# Designing a minibinder for an ArsR-type helix-turn-helix protein

The target is an HTH arsR-type domain-containing protein from the Bacteroidota/Chlorobiota group.

Target sequence: MNSDKILFKLHAEVCNSMGHPIRLETVHLLKEAELSFSEIAELIGVGKSTLARHLSLMVSNGIIIQRKEGVNVYYKIASPKITTACALMREVLIERLKSNIDIIPNVD

Starting binder sequence: NKKLSEEQKEELKEIVKKIREKISSSKFDGLIRMLKVIIEDDDLEDALDGAEDAYDQFINSAGVDENSEIGILAKKFYFYYKKLVNEANQ

Computed backbone of the complex, before any changes:
């Protein structure tokens, strides 16, 4: 297997680790701040075990960093490049949705 | 009341303790946290889905050999958890 094929595979795994609504929302929430498990769960509004499995994947793939402080666990984004990449992809999506306005709810 | 007993939770915590004793890499920190959250989650359906996914993550994301000590313990956690939830639903 040549090195270009290996890199594409690894790159896809990183992209896949962010490719879920809950994980993308998590990246957005962590853009400017470190948050606790409880804070993320409250903000996203999902079950504890559901959130835990998404955060586990993100930690394992190096997207976020987990830090324990007493009984609380905190998360922060591993690199600002991650938030920048997600923001750019979100901009592309929004521009495309505006071009196809007839099926998208009006957003202010 | 469809919840796990404290005795059942302690049995699951012992499995997690054994897994943690065999891990030295921080890449597993999320998985260990996930197992602890599963044990204390009163939403058994959400937690059961989590338990299945935790085993998958050990094997397929973290690269744990299913026949290793960690792999055997992770499998034991999932299937024991599944057994407990099935019994609670009867």
């Amino acid at each position: 297997m040549n090195s270009d094929k290996i890199l594409f595979k690894l790159h896809a795994e990183v992209c896949n680790s962010m490719g879920h609504p809950i994980r993308l929302e998590t990246v957005h929430l962590l853009k400017e701040a470190e948050l606790s498990f409880s804070e993320i769960a409250e903000l996203i509004g999902v079950g504890k075990s559901t959130l835990a499995r998404h955060l586990s994947l993100m930690v394992s793939n190096g997207i976020i960093i987990q830090r324990k402080e007493g009984v609380n666990v905190y998360y922060k984004i591993a690199s600002p490049k991650i938030t920048t990449a997600c923001a750019l992809m979100r901009e592309v999506l929004i521009e495309r949705l505006k071009s196809n306005i007839d099926i998208i709810p009006n957003v202010d | 009341n469809k919840k796990l007993s404290e005795e059942q939770k302690e049995e699951l915590k012992e499995i997690v303790k054994k897994i943690r004793e065999k891990i030295s890499s921080s890449k597993f920190d999320g998985l260990i946290r996930m197992l602890k959250v599963i044990i204390e989650d009163d939403d058994l359906e959400d937690a059961l889905d989590g338990a299945e996914d935790a085993y998958d993550q050990f094997i397929n994301s973290a690269g744990v050999d299913e026949n290793s000590e960690i792999g055997i313990l992770a499998k034991k956690f999932y299937f024991y958890y599944k057994k407990l939830v099935n019994e609670a639903n009867q």

Every structure and every effect on binding described here is a model's prediction, presumably a reasonable guess but not an experimental measurement.

## The target helix around S49 and R53

The first design changes the binder by I38->R, which is predicted to diminish binding sharply. In the parent, meaning the best design so far, I38 sits on the binder's second helix and only grazes target S49. With arginine there, the model finds no convincing way to dock the binder. One possible reason is that a long, positive side chain is hard to accommodate near target K48. The starting design remains the parent.

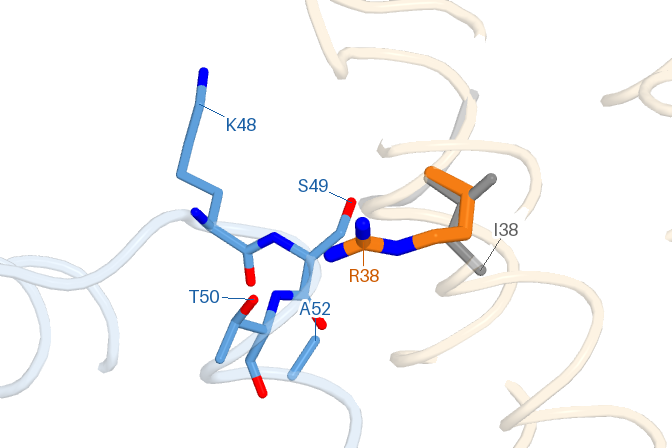
I38->R laid onto the parent's pose near target K48, S49, T50 and A52, with the old side chain in gray, the new one in orange and target residues in blue. Only one of the repeated predictions is pictured each time, with dashes for its possible hydrogen bonds; some don't hold up in repeat predictions, and the text doesn't count them.

On the binder's third helix, D53->F is predicted to be severely damaging. The aspartate lies against target R53 and forms a salt bridge with it, whereas the phenylalanine design has no reliable bound structure. An aromatic ring can stack on an arginine, but it cannot supply a countercharge, and it needs much more room. Either drawback could matter here, and D53 stays.

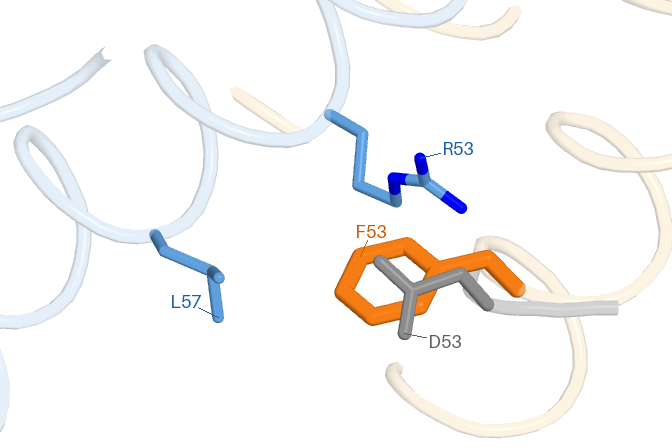
D53->F shown with target R53 and L57.

D46->E, earlier in the same helix, is predicted to boost binding. Binder D46 rests against target S49 and hydrogen bonds to the backbone of S49 and T50, as well as to the T50 side chain. Glutamate gives up the S49 backbone bond, keeps its bonding to T50, and lies against both G47 and S49.

These target residues mark the start of a helix, where exposed backbone NH groups make a natural site for a carboxylate. The extra methylene may let the acid sit there more comfortably while covering more surface. The design with E46 becomes the parent.

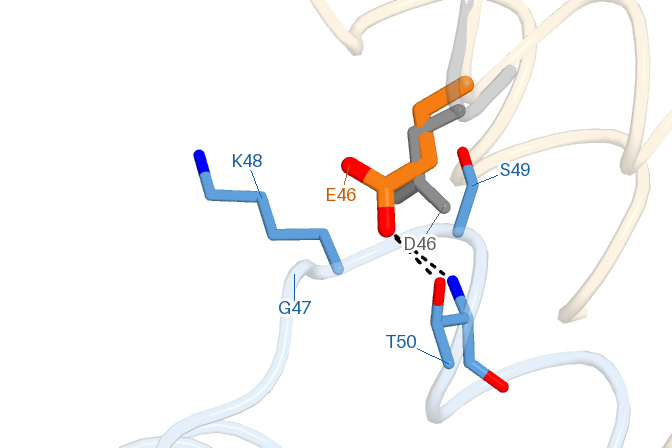
D46->E shown with target G47, K48, S49 and T50.

## Polar contacts from target G47 to S60

The model predicts a large loss of binding for L31->D, on the binder's second helix. L31 hydrogen bonds to target S56 through its backbone, and aspartate keeps that bond while adding one from its side chain. The salt bridge from binder D53 to target R53, not steady in this parent, also reappears. However, binder E46 loses its bond to the backbone of target T50, and binder Q57 loses its bond to the backbone of target R53.

Leucine may help hold the binder's helices together, so replacing it with a charge could shift contacts some distance away. A new hydrogen bond has to be weighed against what happens across the whole interface. L31 is kept.

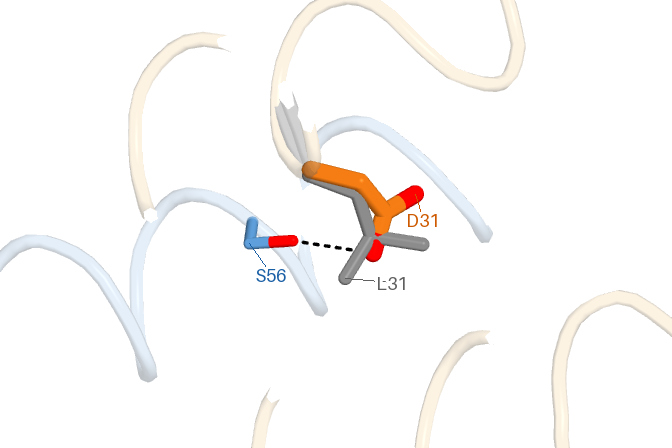
L31->D shown with target S56.

Q57->N, on the binder's third helix, is expected to be highly damaging. Glutamine hydrogen bonds to the backbone of target R53 and to the side chain of target S56. Asparagine offers the same amide on a shorter arm and makes no lasting contact with the target, which suggests that it cannot reach. Elsewhere, binder R33 gains contact with target Q66 and the D53 salt bridge returns, but E46 loses its bond to the target T50 backbone. The parent keeps Q57.

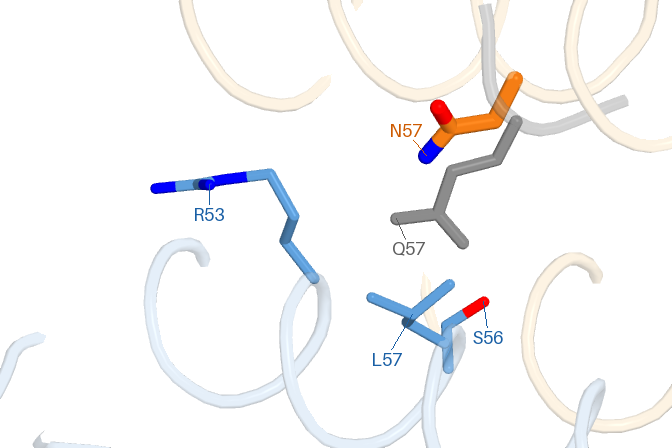
Q57->N shown with target R53, S56 and L57.

With E46->F, predicted binding falls steeply. The binder's glutamate fits against target G47 and S49 and hydrogen bonds to T50, while phenylalanine leaves the model unable to place the binder with confidence. A ring cannot stand in for the carboxylate's hydrogen bonds, and it may crowd polar groups that need a partner or access to water. E46 remains.

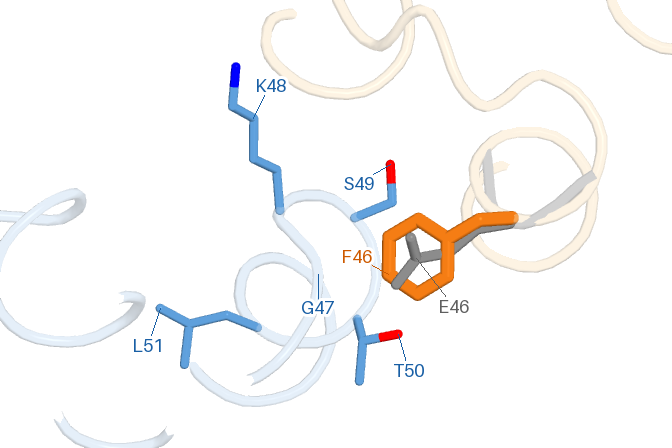
E46->F laid onto the parent's pose near target G47, K48, S49, T50 and L51.

E46->Q is predicted to diminish binding. Glutamine preserves the glutamate's contacts with target G47, S49 and T50, and even adds a hydrogen bond to the S49 backbone, so the contacts alone do not explain the loss. Charge is a plausible cause, since the start of a helix carries a partial positive charge and attracts an acid more than a neutral amide. Taken together, the changes at binder position 46 point to a need for both negative charge and reach. E46 is retained.

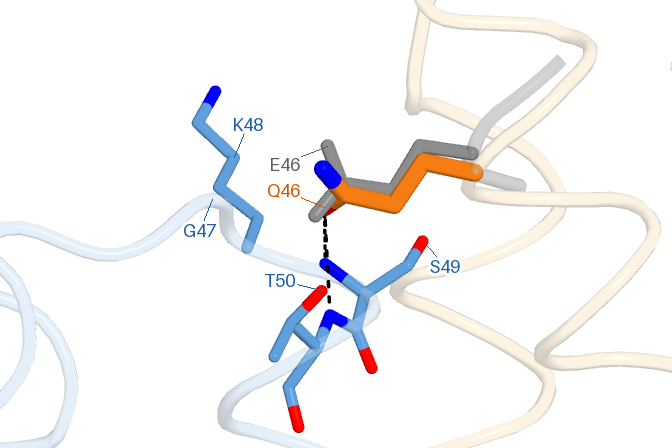
E46->Q shown with target G47, K48, S49 and T50.

On the binder's second helix, K27->L is predicted to be damaging. Lysine only brushes target V59 and S60. Leucine hydrogen bonds to S60 through its backbone, a bond that needs no particular side chain, and gains no close packing against V59. The contacts offer no clear reason for the decline, though a hydrophobic group may be poorly suited to this edge of the interface. K27 stays.

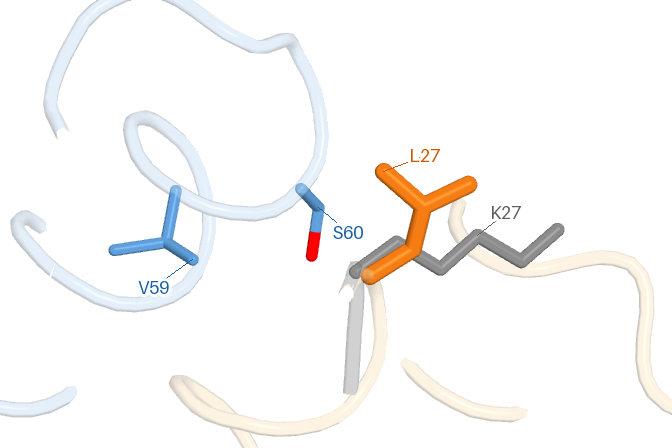
K27->L shown with target V59 and S60.

A62->S, on the binder's third helix, is predicted to be tolerated, leaving binding about the same. Alanine and serine both make only glancing contact with target S60, and the added hydroxyl finds no steady partner on the target. This position appears peripheral enough for such a small change to matter little. The parent keeps A62.

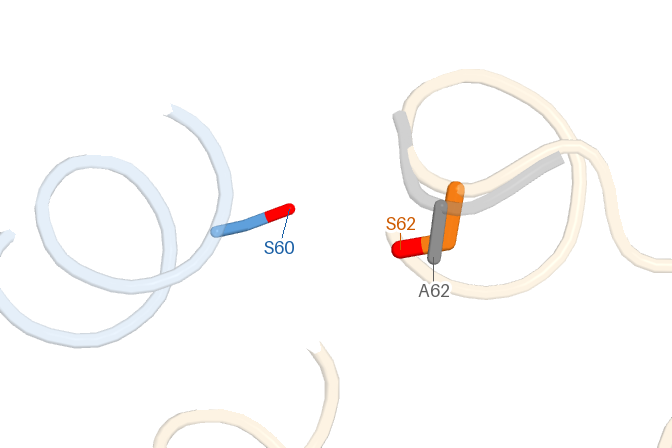
A62->S shown with target S60.

## The surface around target A52 and R53

G50->A is predicted to be advantageous. Glycine, in the binder's third helix, hardly reaches target R53, whereas the alanine methyl group settles against both S49 and R53. The salt bridge between binder D53 and target R53 returns, although binder E46 loses its bond to the target T50 backbone.

Two effects may contribute. The methyl seems to fill a small gap at the interface, and alanine generally stabilizes a helix better than flexible glycine does. The new parent carries both E46 and A50.

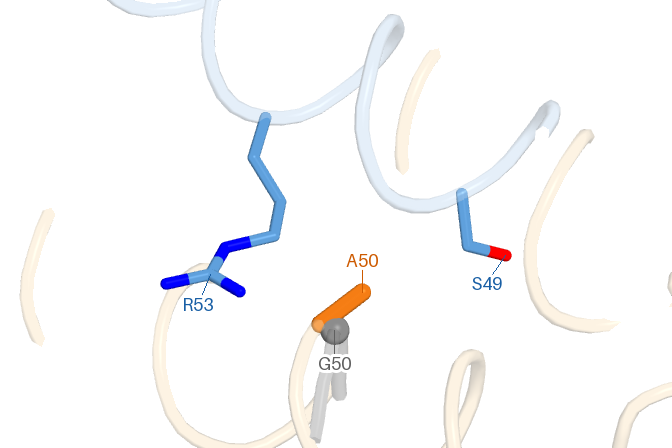
G50->A shown with target S49 and R53.

For V37->E, on the binder's second helix, the prediction is a severe loss of binding. Valine nestles among target F37, K48 and A52, and glutamate yields no dependable complex. The nearby lysine might seem to invite an acid, but much of a lysine side chain is hydrocarbon. Together with the phenylalanine and alanine, it probably forms a nonpolar site where burying a charge is costly. V37 is kept.

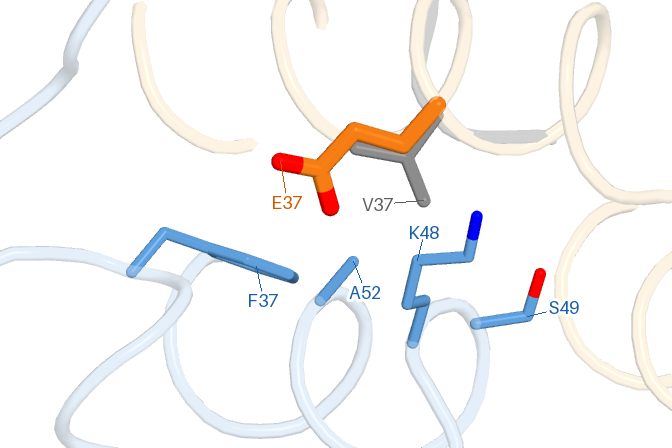
V37->E laid onto the parent's pose near target F37, K48, S49 and A52.

Q57->L is predicted to diminish binding greatly. In this parent, the binder's glutamine lies against target L57 and hydrogen bonds to target S56 and to the backbone of target R53 and L57. The leucine design cannot be docked with confidence. Leucine could in principle touch the target's own leucine, but its side chain cannot form hydrogen bonds. Alongside the asparagine result, this suggests that the position needs a polar group at glutamine's length. Q57 stays.

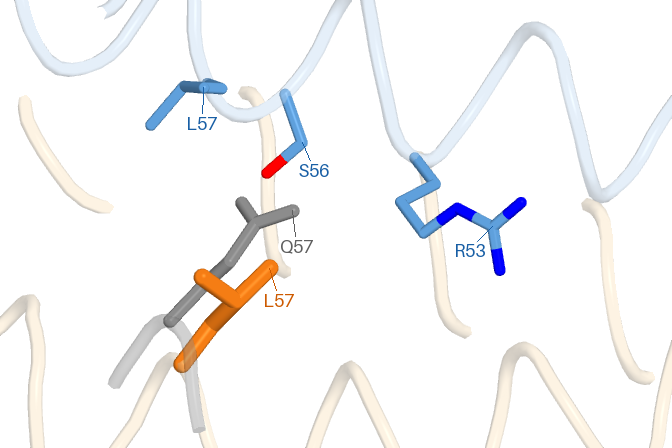
Q57->L shown with target R53, S56 and L57.

The change M34->F, on the binder's second helix, is predicted to be very damaging. Methionine lies along the target helix, touching A52, R53 and S56. Phenylalanine still touches A52 and R53 but loses S56. Both residues are hydrophobic, so shape is the likely difference: a flexible chain can follow a surface that a rigid ring fits poorly. The parent retains M34.

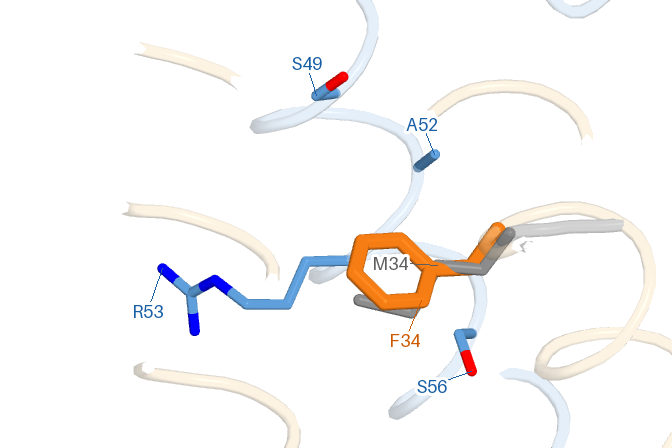
M34->F shown with target S49, A52, R53 and S56.

V37->F is expected to weaken binding drastically. Where the binder's valine fits among target F37, K48 and A52, phenylalanine gives no trustworthy bound arrangement. This change preserves nonpolar character, so the site probably restricts size as well, with too little room for a ring. V37 remains.

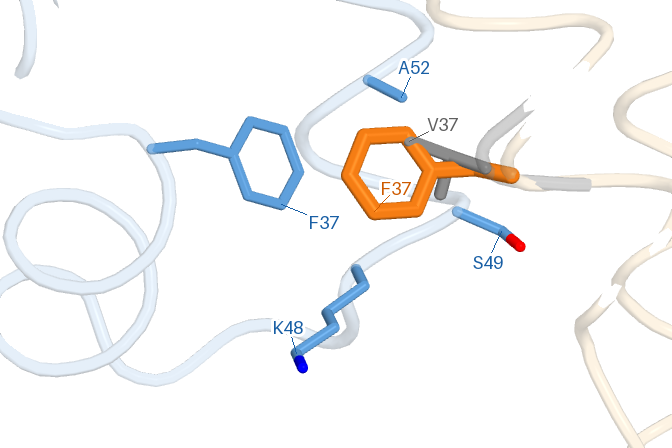
V37->F shown with target F37, K48, S49 and A52.

V37->Q is predicted to be strongly damaging. The model cannot settle on a complex, so nothing identifiable replaces valine's contacts with target F37, K48 and A52. Glutamine is uncharged, which suggests that charge is not the whole problem with glutamate. A preference for a compact, nonpolar side chain fits all of these substitutions, and the binder keeps V37.

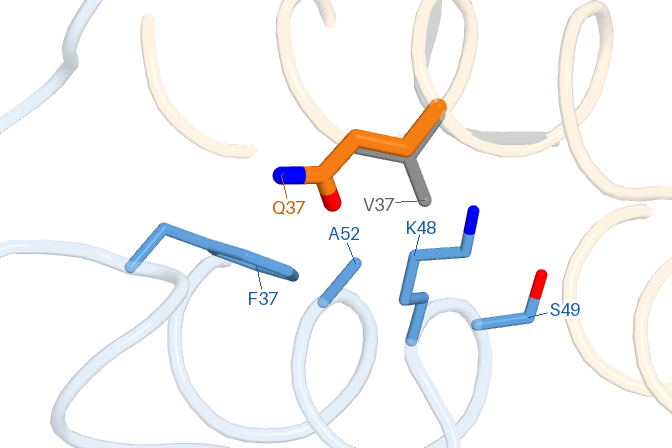
V37->Q laid onto the parent's pose near target F37, K48, S49 and A52.

Predicted binding is diminished by D53->E. Both acids lie against target R53 and form a salt bridge with it, so the contacts do not account for the difference. Perhaps aspartate already spans the gap, and glutamate only adds flexibility that must be restrained on binding. The same lengthening that is favored at binder position 46 is thus disfavored here, and D53 is retained.

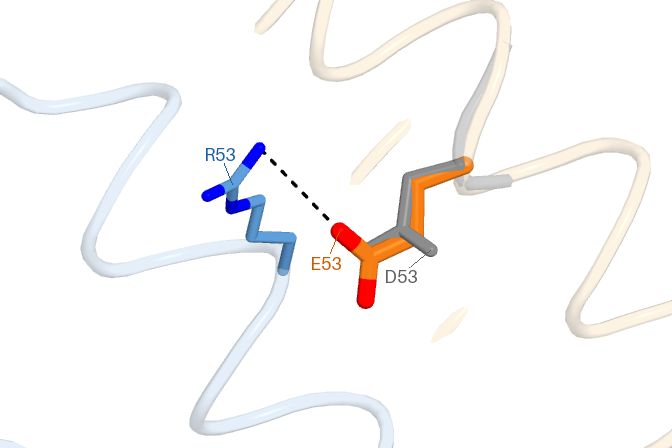
D53->E shown with target R53.

## The patch at target F37 and V73

On the binder's second helix, R33->F is predicted to boost binding. In the parent, arginine rests against target V73. Phenylalanine keeps that contact and adds one with target F37, while binder E46 regains its hydrogen bond to the target T50 backbone.

An aromatic ring is a natural partner for this nonpolar patch, and it probably covers the surface better than a charged side chain does. Unlike binder positions 34 and 37, this position appears to have room for a ring. F33 joins E46 and A50 in the new parent.

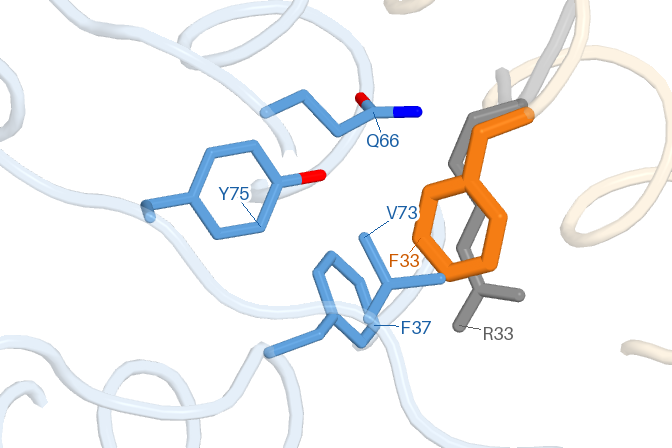
R33->F shown with target F37, Q66, V73 and Y75.

Applied to this parent, V37->Q is predicted to diminish binding sharply. This time the model does place the binder, with glutamine touching target F37 and A52 but lacking valine's contact with K48. The neighboring binder F33 may help hold the complex in position, yet a longer, polar side chain still seems a poor match for the site. V37 stays.

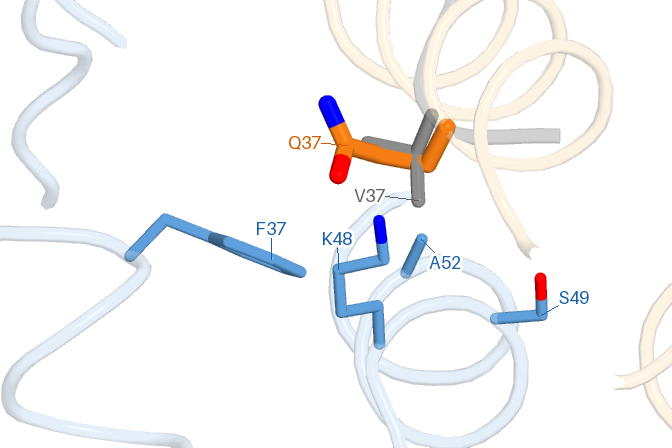
V37->Q shown with target F37, K48, S49 and A52.

## What the target wants from a binder

The best design overall carries R33->F + D46->E + G50->A. It is predicted to bind much better than the starting design, and its interface is modelled with confidence.

Final binder sequence: NKKLSEEQKEELKEIVKKIREKISSSKFDGLIFMLKVIIEDDDLEEALDAAEDAYDQFINSAGVDENSEIGILAKKFYFYYKKLVNEANQ

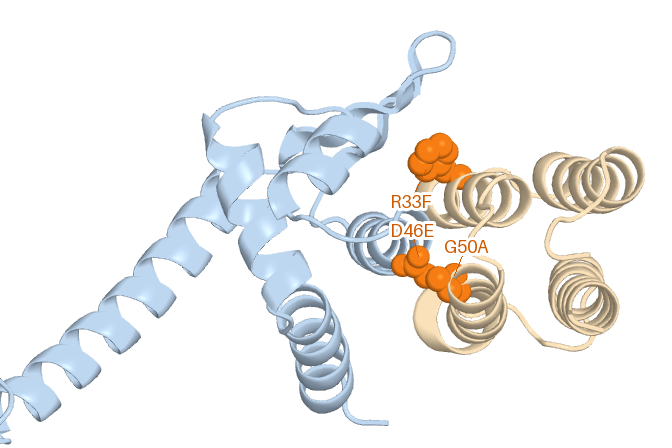
The whole final complex, with the target in pale blue, the binder in pale orange and the side chains that differ from the start as orange spheres.

On the binder's second helix, the predictions favor nonpolar side chains, each with a particular shape. Position 33 benefits from an aromatic ring against target F37 and V73. Position 34 suits a flexible methionine along target A52, R53 and S56, and position 37 suits a compact valine among target F37, K48 and A52.

On the third helix, they favor polar groups of the appropriate length: glutamate at 46 for the helix start around target T50, aspartate at 53 for target R53, and glutamine at 57 for target S56 and the nearby backbone. Alanine at 50 adds a small, close contact with target S49 and R53.

The modelled interface also includes hydrogen bonds from binder D41 to target S49, and from the backbone of binder K27, D29 and L31 to target S60, Q66 and S56, respectively. Binder K36 remains near the like-charged target K68. Positions 29, 36 and 41 are untested, so their preferences are unknown.

The predictions argue against a ring at binder positions 34, 37, 46 or 53, a charge at 31, 37 or 38, a neutral amide at 37 or 46, and leucine at 27 or 57. They also disfavor lengthening D53 or shortening Q57. Overall, they favor covering the target's nonpolar patch and filling small gaps while preserving the charge and reach of the binder's polar contacts.